Side-chain swaps in a nanobody against a Shigella chaperone

The target is the alpha-fimbriae chaperone protein from Shigella.

Target sequence: MQLTVSLIWGIVVSVPPQQPIAKLEVNAAQKLVNAGNQRLKILTIAYCKNNSKENCKIQTVNKNIFPGQERNLESISGYDKIVVKYNNWITKDNGEFELAVH

Starting nanobody, numbered sequentially along the chain: QVQLVESGGGLVQAGGSLRLSCAASGSTSNIYLMGWYRQAPGKQREVVATSDDDGSTYYADSVKGRFTISRDNDKNTVDLQMNNLKPEDTADYYCRANLIDRRGNVLDYWGQGTQVTVSS

The two are predicted to dock like this:
């Protein structure tokens, strides 16, 4: 967390630090989007049907997705959701998002 | 299964240098991240430096310019060159490795630690 302080015409302006947001979304074009402000590494994507984890197809990705960047998904035909496992570059924590696909 | 073995810790005077080494053995395919963490007495464990499999490196602000991480993907080793050491660098130093196994599971491994003591 970083506090930025600026001087403008002899006054001190304190700007609150930006809150870290790790967020992934699937957009209307059915692409995976980094909707947060944190650099993430996409580790795996599981393509799943809502009614069974046993029907997931696992894709190993191991590629960065920077804030605002989009990445194509494999064919989503026959799947209802994806489970994206990721690593956060700054915090070093692993996490996951479950996202609907249409 | 992966084992991590650290070496290179010890006692050093302030201003001195040490080089830590960590070797990963076992099922080491697809290690995507290796790094060094430390824990001083009474404090939480903190990241010191990491090396991604794409060559990207990360350093905590407190060590930038003094520490250098290097990684050998063929040997699955990660070293930490620590220069201009200060008493506040005194801590247990731990190696960490993250990998994706052949089934797609994301796994996280830690070493046993090596002690670094910096005397004034």
């Amino acid at each position: 967390m970083q506090l930025t302080v600026s001087l403008i015409w002899g006054i001190v302006v304190s700007v609150p630090p930006q809150q870290p947001i790790a967020k992934l979304e699937v957009n209307a074009a059915q692409k995976l989007v980094n909707a947060g402000n944190q650099r993430l590494k996409i580790l795996t994507i599981a393509y799943c049907k809502n009614n069974s984890k046993e029907n997931c197809k696992i894709q190993t990705v191991n590629k960065n997705i920077f804030p605002g960047q989009e990445r194509n998904l494999e064919s989503i035909s026959g799947y209802d959701k994806i489970v994206v496992k990721y690593n956060n570059w700054i915090t070093k924590d692993n996490g996951e998002f479950e996202l609907a696909v249409h | 299964q992966v084992q991590l073995v650290e070496s290179g810790g010890g006692l050093v005077q302030a201003g001195g240098s040490l080089r830590l080494s960590c070797a990963a053995s076992g099922s080491t395919s697809n290690i995507y991240l290796m790094g060094w963490y430390r824990q001083a007495p009474g404090k939480q464990r903190e990241v010191v430096a990491t090396s991604d499999d794409d060559g990207s490196t990360y350093y905590a602000d407190s060590v930038k310019g003094r520490f250098t991480i290097s990684r050998d993907n063929d040997k699955n080793t990660v070293d930490l060159q620590m220069n201009n050491l200060k008493p506040e660098d005194t801590a247990d130093y731990y190696c960490r490795a993250n990998l994706i196994d052949r089934r797609g599971n994301v796994l996280d491994y830690w070493g046993q630690g090596t002690q670094v003591t910096v005397s004034s």

All structures and binding changes here come from a model's predictions, and none has been measured.

The first variant carries D54L and S56D in the binder's CDR2 loop. Asp54 forms a salt bridge with target Arg39 and a hydrogen bond to target Asn64, while Ser56 hydrogen-bonds to the same arginine and rests on target Trp89. The pair greatly weakens predicted affinity, so the starting design remains the baseline. No reliable bound arrangement emerges. Leucine cannot replace the aspartate's polar bonds, and a charge may be unwelcome against the tryptophan, but either swap could be responsible.

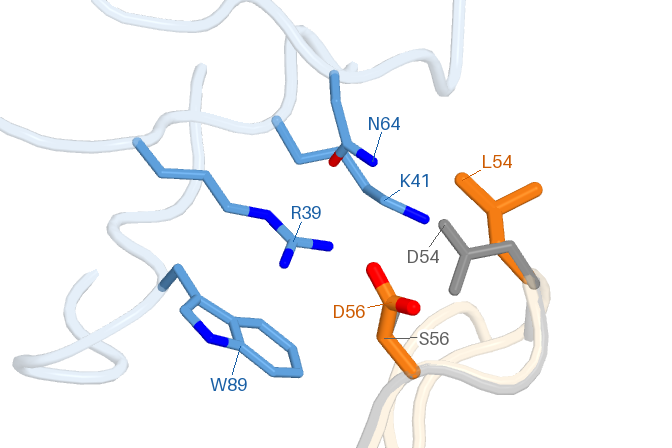
D54L and S56D overlaid on the baseline pose near target Arg39, Asn64 and Trp89, with old side chains gray, new ones orange and target residues blue. Each close-up shows one of several predicted models, with close polar atoms joined by dashes; the text counts only contacts that most of the models share.

Next come T57K and Y58L, also in CDR2. Thr57 only grazes target Trp89, whereas Tyr58 lies against target Trp89, Ile90 and Lys92. The predicted effect is favorable for binding, and both swaps enter the baseline. Lys57 stays peripheral, Leu58 keeps the tryptophan and isoleucine contacts, and the binder's Ile100 now reaches target Asn62. A smaller hydrophobic side chain may fit this patch better, though the two swaps are not tested separately.

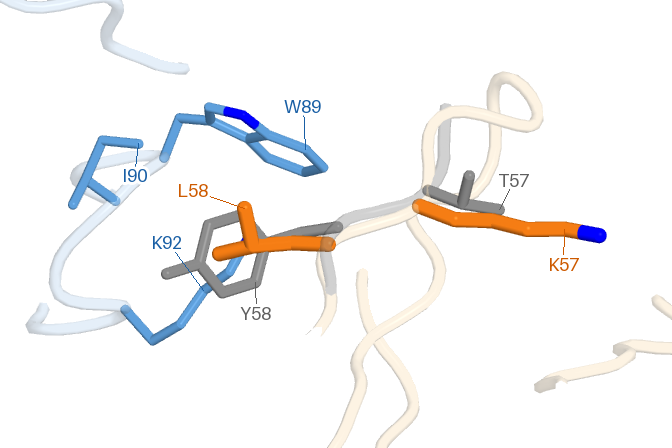
Y58L and T57K with target Trp89, Ile90 and Lys92.

D54H and K57R replace the aspartate bonded to target Arg39 and Asn64 and the lysine at the edge of target Trp89. Predicted binding is far worse than that of the baseline, and the model cannot place the binder with confidence. Since K57R keeps its charge and has little contact to lose, the likelier cause is the missing negative charge at position 54.

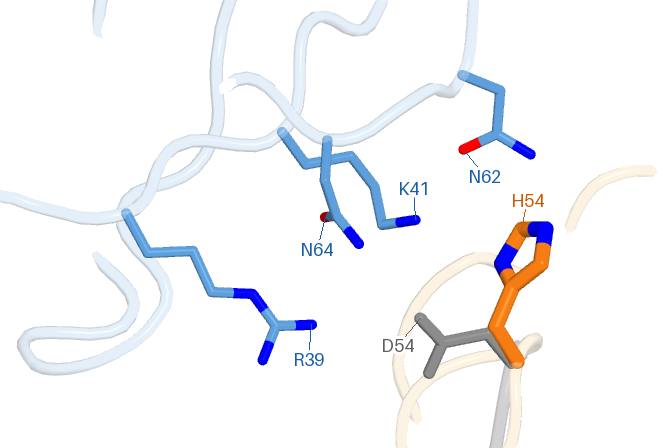
D54H with target Arg39, Lys41, Asn62 and Asn64.

T50I and D52E alter two more CDR2 positions. Thr50 sits against target Lys92 and hydrogen-bonds to it; Asp52 now forms salt bridges with target Arg39 and Lys41 and touches target Trp89. This variant's modelled affinity is much lower than the baseline's, and its contacts are too uncertain to read. Isoleucine lacks threonine's hydroxyl, and glutamate holds its charge one carbon farther out, so either could disturb closely spaced polar bonds.

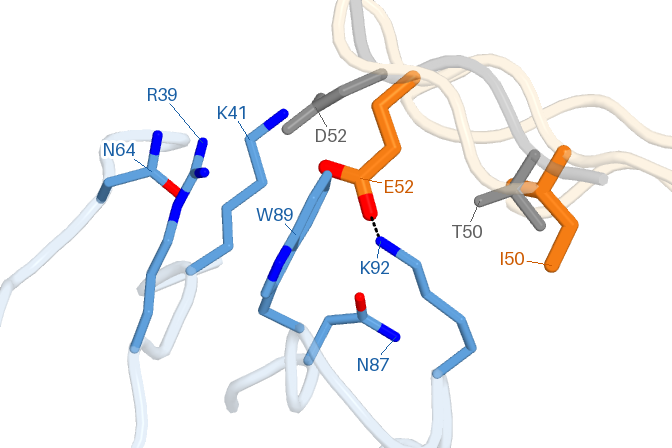
D52E and T50I with target Arg39, Lys41, Trp89 and Lys92.

D53R changes a single CDR2 residue, an aspartate that pairs with target Lys41 and hydrogen-bonds to target Asn62. Computed binding strength falls far below the baseline's, with no dependable pose. Arginine puts a long, positive side chain where an acid faced a lysine, so repulsion and crowding are both plausible.

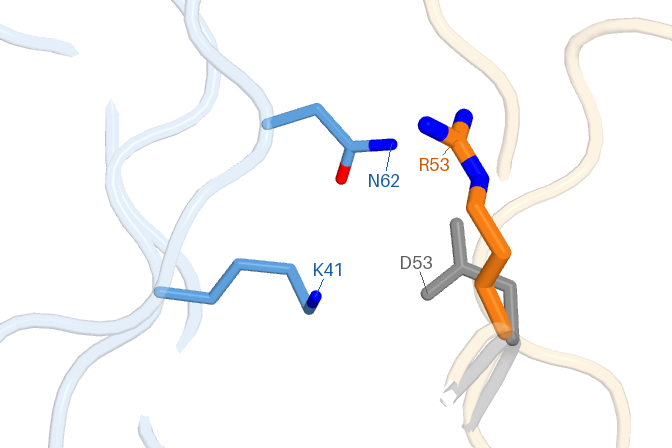
D53R overlaid on the baseline pose beside target Lys41 and Asn62.

The next variant combines D52E with L58Y. Asp52 engages target Arg39, Lys41 and Trp89, and Leu58 covers target Trp89 and Ile90. Together the swaps sharply weaken predicted affinity, leaving the binder's placement unresolved. Tyrosine at 58 was compatible with a defined interface in the starting design, so suspicion falls mainly on the longer acid at 52.

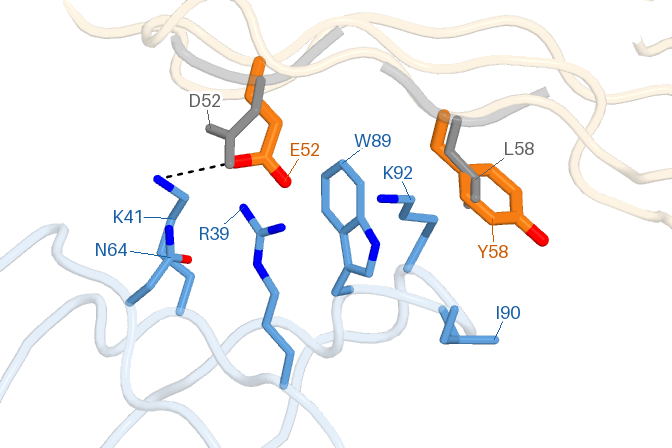
D52E and L58Y with target Arg39, Lys41, Trp89 and Ile90.

I100S moves to CDR3, where Ile100 nestles against target Leu43, Thr60 and Asn62. The computed effect is strongly unfavorable for binding, and no convincing complex results. Small, polar serine probably cannot cover the nonpolar surface that isoleucine buries on these target strands.

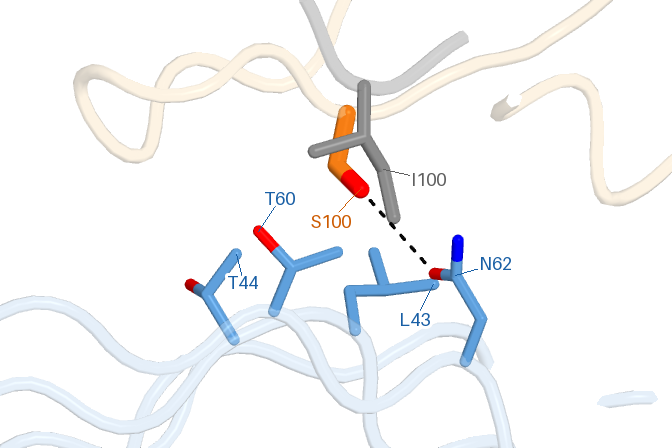
I100S with target Leu43, Thr44, Thr60 and Asn62.

T50L and D53E replace the threonine bonded to target Lys92 and the aspartate bonded to target Lys41 and Asn62. Binding after these swaps is predicted to be far worse than the baseline's. Without a trustworthy structure, the reason can only be inferred: leucine offers no side-chain hydrogen bond, and glutamate may overshoot partners that aspartate reaches comfortably.

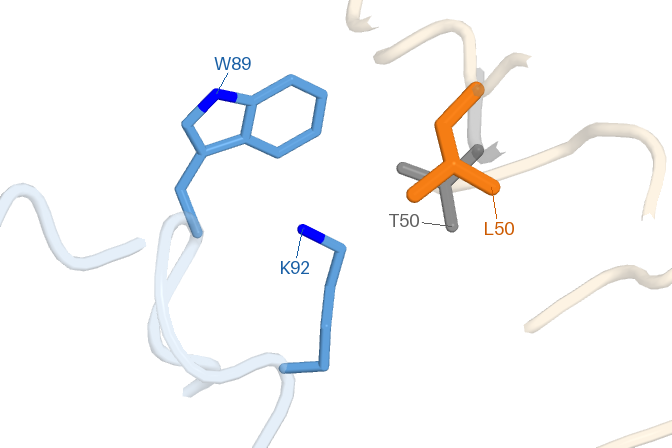
T50L with target Trp89 and Lys92.

S56D is now paired with R103V in CDR3. Ser56 contacts target Arg39 and Trp89, while Arg103 merely brushes target Ile58. The variant's expected affinity is much lower than the baseline's, and the model settles on no clear pose. An acid near an arginine looks attractive on paper, yet both variants containing S56D fare badly. Burying a charge against the tryptophan may be costly, although each variant includes a second swap.

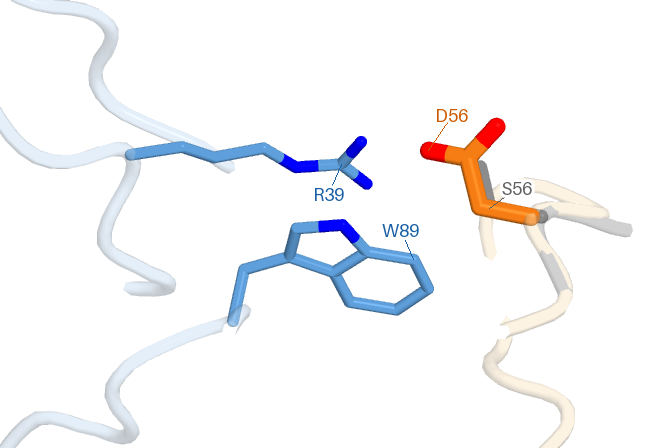
S56D overlaid on the baseline pose beside target Arg39 and Trp89.

R103P changes only that CDR3 arginine on the fringe of target Ile58. Predicted binding strength is lower than for the baseline. Pro103 actually makes fuller contact with the isoleucine, so the contacts do not explain the loss. Proline's ring may restrict the loop's backbone in an unhelpful way.

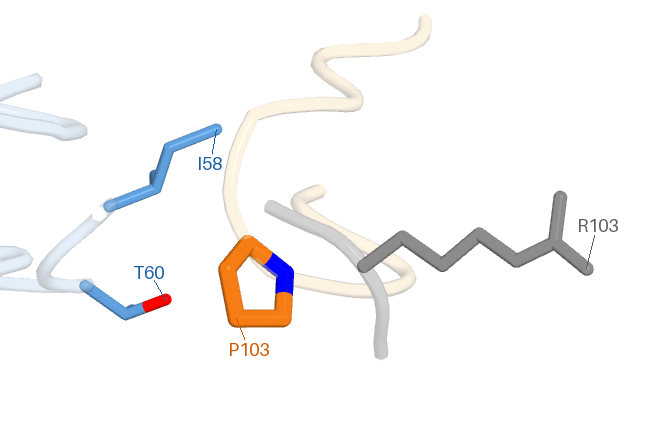
R103P with target Ile58 and Thr60.

N98S shortens a CDR3 residue that makes only glancing contact with target Asn94. The swap improves predicted affinity and joins the baseline. Ser98 has no consistent target contact, but the binder's Asp52 trades its salt bridge with target Arg39 for one with target Lys92. The benefit seems indirect, perhaps because a smaller side chain lets neighboring loops settle differently.

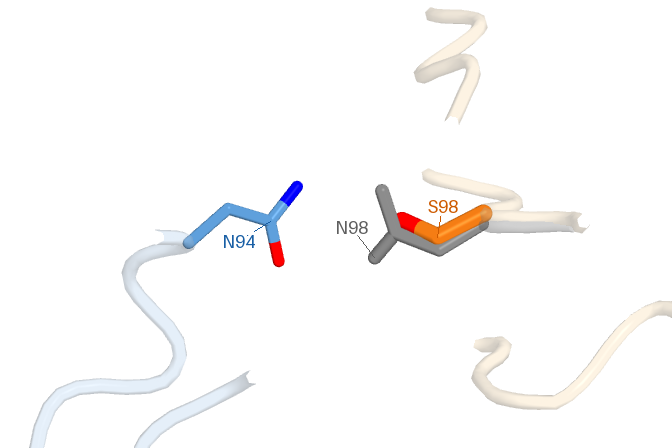
N98S with target Asn94.

L33R in CDR1 comes with K57T, which restores the original threonine. Leu33 leans on target Lys92, and Lys57 scarcely meets target Trp89. The modelled effect is favorable for binding, and both swaps are carried forward. Arg33 keeps contact with the target lysine despite their like charges and adds a hydrogen bond to target Asn87; Thr57 remains marginal. Elsewhere, Asp54 gains a salt bridge with target Lys41, Asp52 loses its bridge to target Lys92, and Tyr32 gives up contacts with target Asn87 and Asn94. Arginine's long reach and polar tip may account for the gain, but the swap is not isolated.

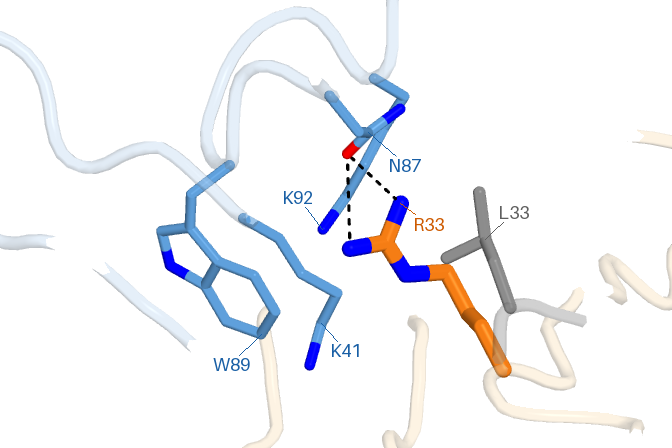
L33R with target Lys41, Asn87, Trp89 and Lys92.

Y32T and S56Q span CDR1 and CDR2. Tyr32 lies across target Lys41 and Leu43, and Ser56 still meets target Arg39 and Trp89. Computed binding is far worse than that of the baseline, and no new contacts can be assigned reliably. Threonine may leave a gap where the aromatic ring sat, while glutamine may be too long for serine's place.

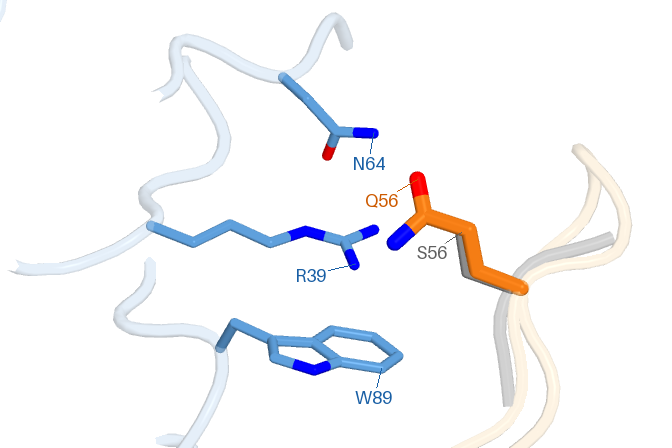
S56Q overlaid on the baseline pose near target Arg39, Asn64 and Trp89.

D52E and L58Y return on the updated baseline, where Asp52 pairs with target Lys41 and Leu58 touches target Trp89, Ile90 and Lys92. This variant's predicted affinity is lower than the baseline's. Tyr58 keeps leucine's partners, but Glu52 loses the salt bridge and rests on target Trp89. Asp54 also loses its bridge to target Lys41. Target Lys92 loses its hydrogen bond with binder Thr50 and its packing with binder Arg33, gaining contact with binder Val47. The longer acid plausibly unsettles the polar network, though the tyrosine may contribute.

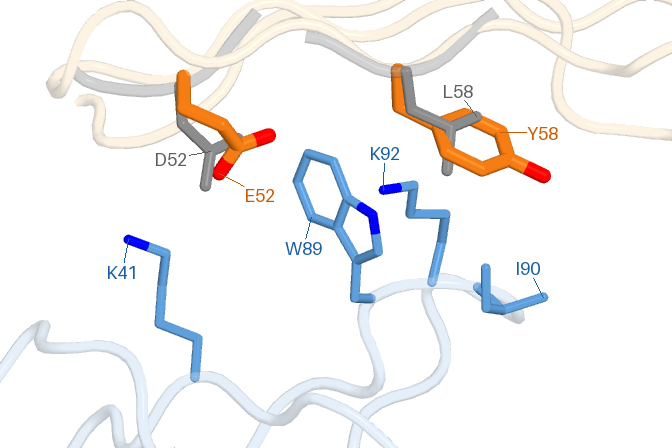
L58Y and D52E with target Lys41, Trp89, Ile90 and Lys92.

T50I now appears alone, replacing the threonine that touches and hydrogen-bonds to target Lys92. Modelled binding strength is far lower than for the baseline. Ile50 contacts target Trp89 and Lys92 but cannot make the hydrogen bond. Arg33 shifts its packing from that lysine to the tryptophan, and Leu58 loses target Ile90, although Asp53 gains a salt bridge with target Lys41. All the variants with a larger, nonpolar residue at 50 suffer, suggesting that the hydroxyl, the compact size or both matter.

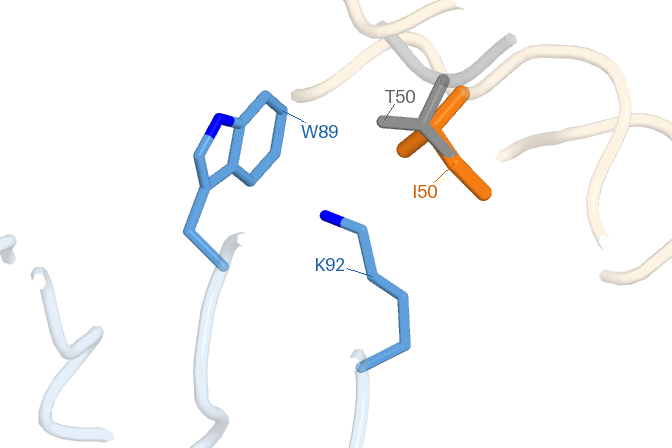
T50I with target Trp89 and Lys92.

R96H and R103S replace two CDR3 arginines that lightly touch target Lys92 and Ile58, respectively. The swaps greatly weaken predicted affinity. His96 makes no lasting contact, Ser103 stays peripheral, and the binder shifts on the target, with Arg33 losing its packing against target Lys92. Such small direct contacts hardly explain the drop, so one or both arginines may help shape the loop.

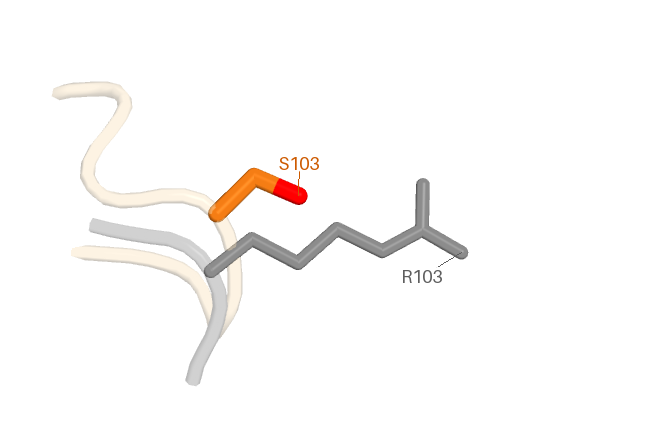
R103S, with no target residue close enough to be drawn.

L58Q and I100L involve both CDR2 and CDR3. Leu58 sits on target Trp89, Ile90 and Lys92, and Ile100 on target Leu43 and Thr60. The expected effect is highly unfavorable for binding, and the bound position is left uncertain. Glutamine brings a polar amide to a largely hydrophobic patch, while leucine branches differently from isoleucine and may fit less snugly. Their contributions cannot be separated.

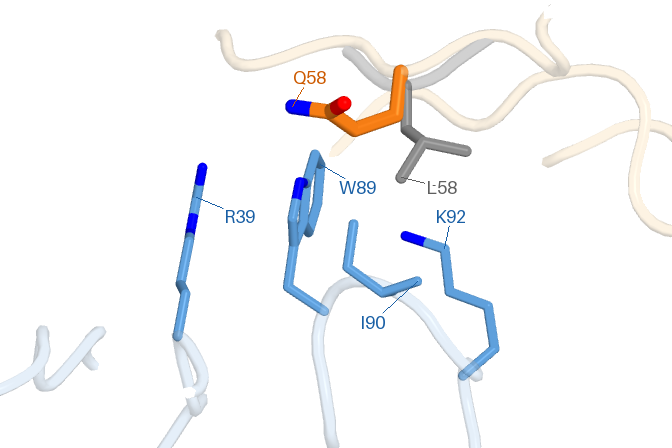
L58Q overlaid on the baseline pose near target Trp89, Ile90 and Lys92.

G104L adds a side chain to a CDR3 glycine that skims target Thr44, Ile58 and Thr60. Predicted binding is far worse than the baseline's, with no well-defined complex. There may be no room for leucine here, or the loop may need a backbone bend that glycine adopts most easily.

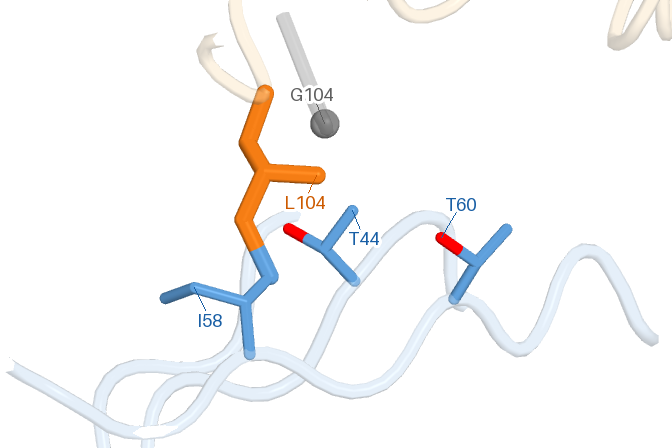
G104L with target Thr44, Ile58 and Thr60.

The best design overall is the baseline reached with L33R and K57T. It differs from the start by L33R, Y58L and N98S, since position 57 is threonine again. Its interface is modelled with confidence, and its predicted binding is far better than the starting design's.

Final sequence: QVQLVESGGGLVQAGGSLRLSCAASGSTSNIYRMGWYRQAPGKQREVVATSDDDGSTLYADSVKGRFTISRDNDKNTVDLQMNNLKPEDTADYYCRASLIDRRGNVLDYWGQGTQVTVSS

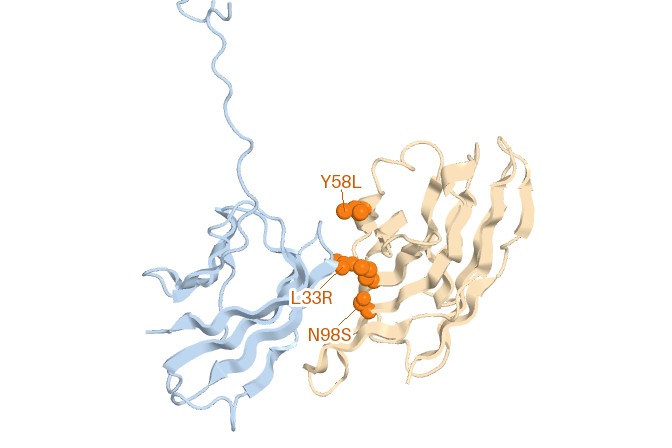
The final complex, with the target pale blue, the binder pale orange and side chains that differ from the start as orange spheres.

Against this target, the predictions favor short acidic and polar side chains in the binder's CDR2. Asp52 and Asp54 pair with target Lys41, while Asp53 and Asp54 hydrogen-bond to target Asn62 and Asn64, respectively. Small hydroxyl-bearing residues complete the network, with Thr50 bonding to target Lys92 and Ser56 to target Arg39.

Around that network, the predictions favor hydrophobic cover: Leu58 on target Trp89 and Ile90, and Tyr32, Ile100 and the unvaried Val106 around target Leu43. They also favor serine over asparagine at binder position 98, and the best design has a long hydrogen-bond donor, Arg33, reaching target Asn87.

The clearest things to avoid in the binder, each computed as a single swap, are isoleucine at 50, arginine at 53, serine at 100, proline at 103 and leucine at 104. Paired swaps also caution against lengthening or removing the CDR2 acids, enlarging Ser56, shrinking Tyr32, making position 58 polar, or replacing Arg96 and Arg103 together. Even a swap that keeps the charge, or one at a position with little target contact, may cost predicted affinity.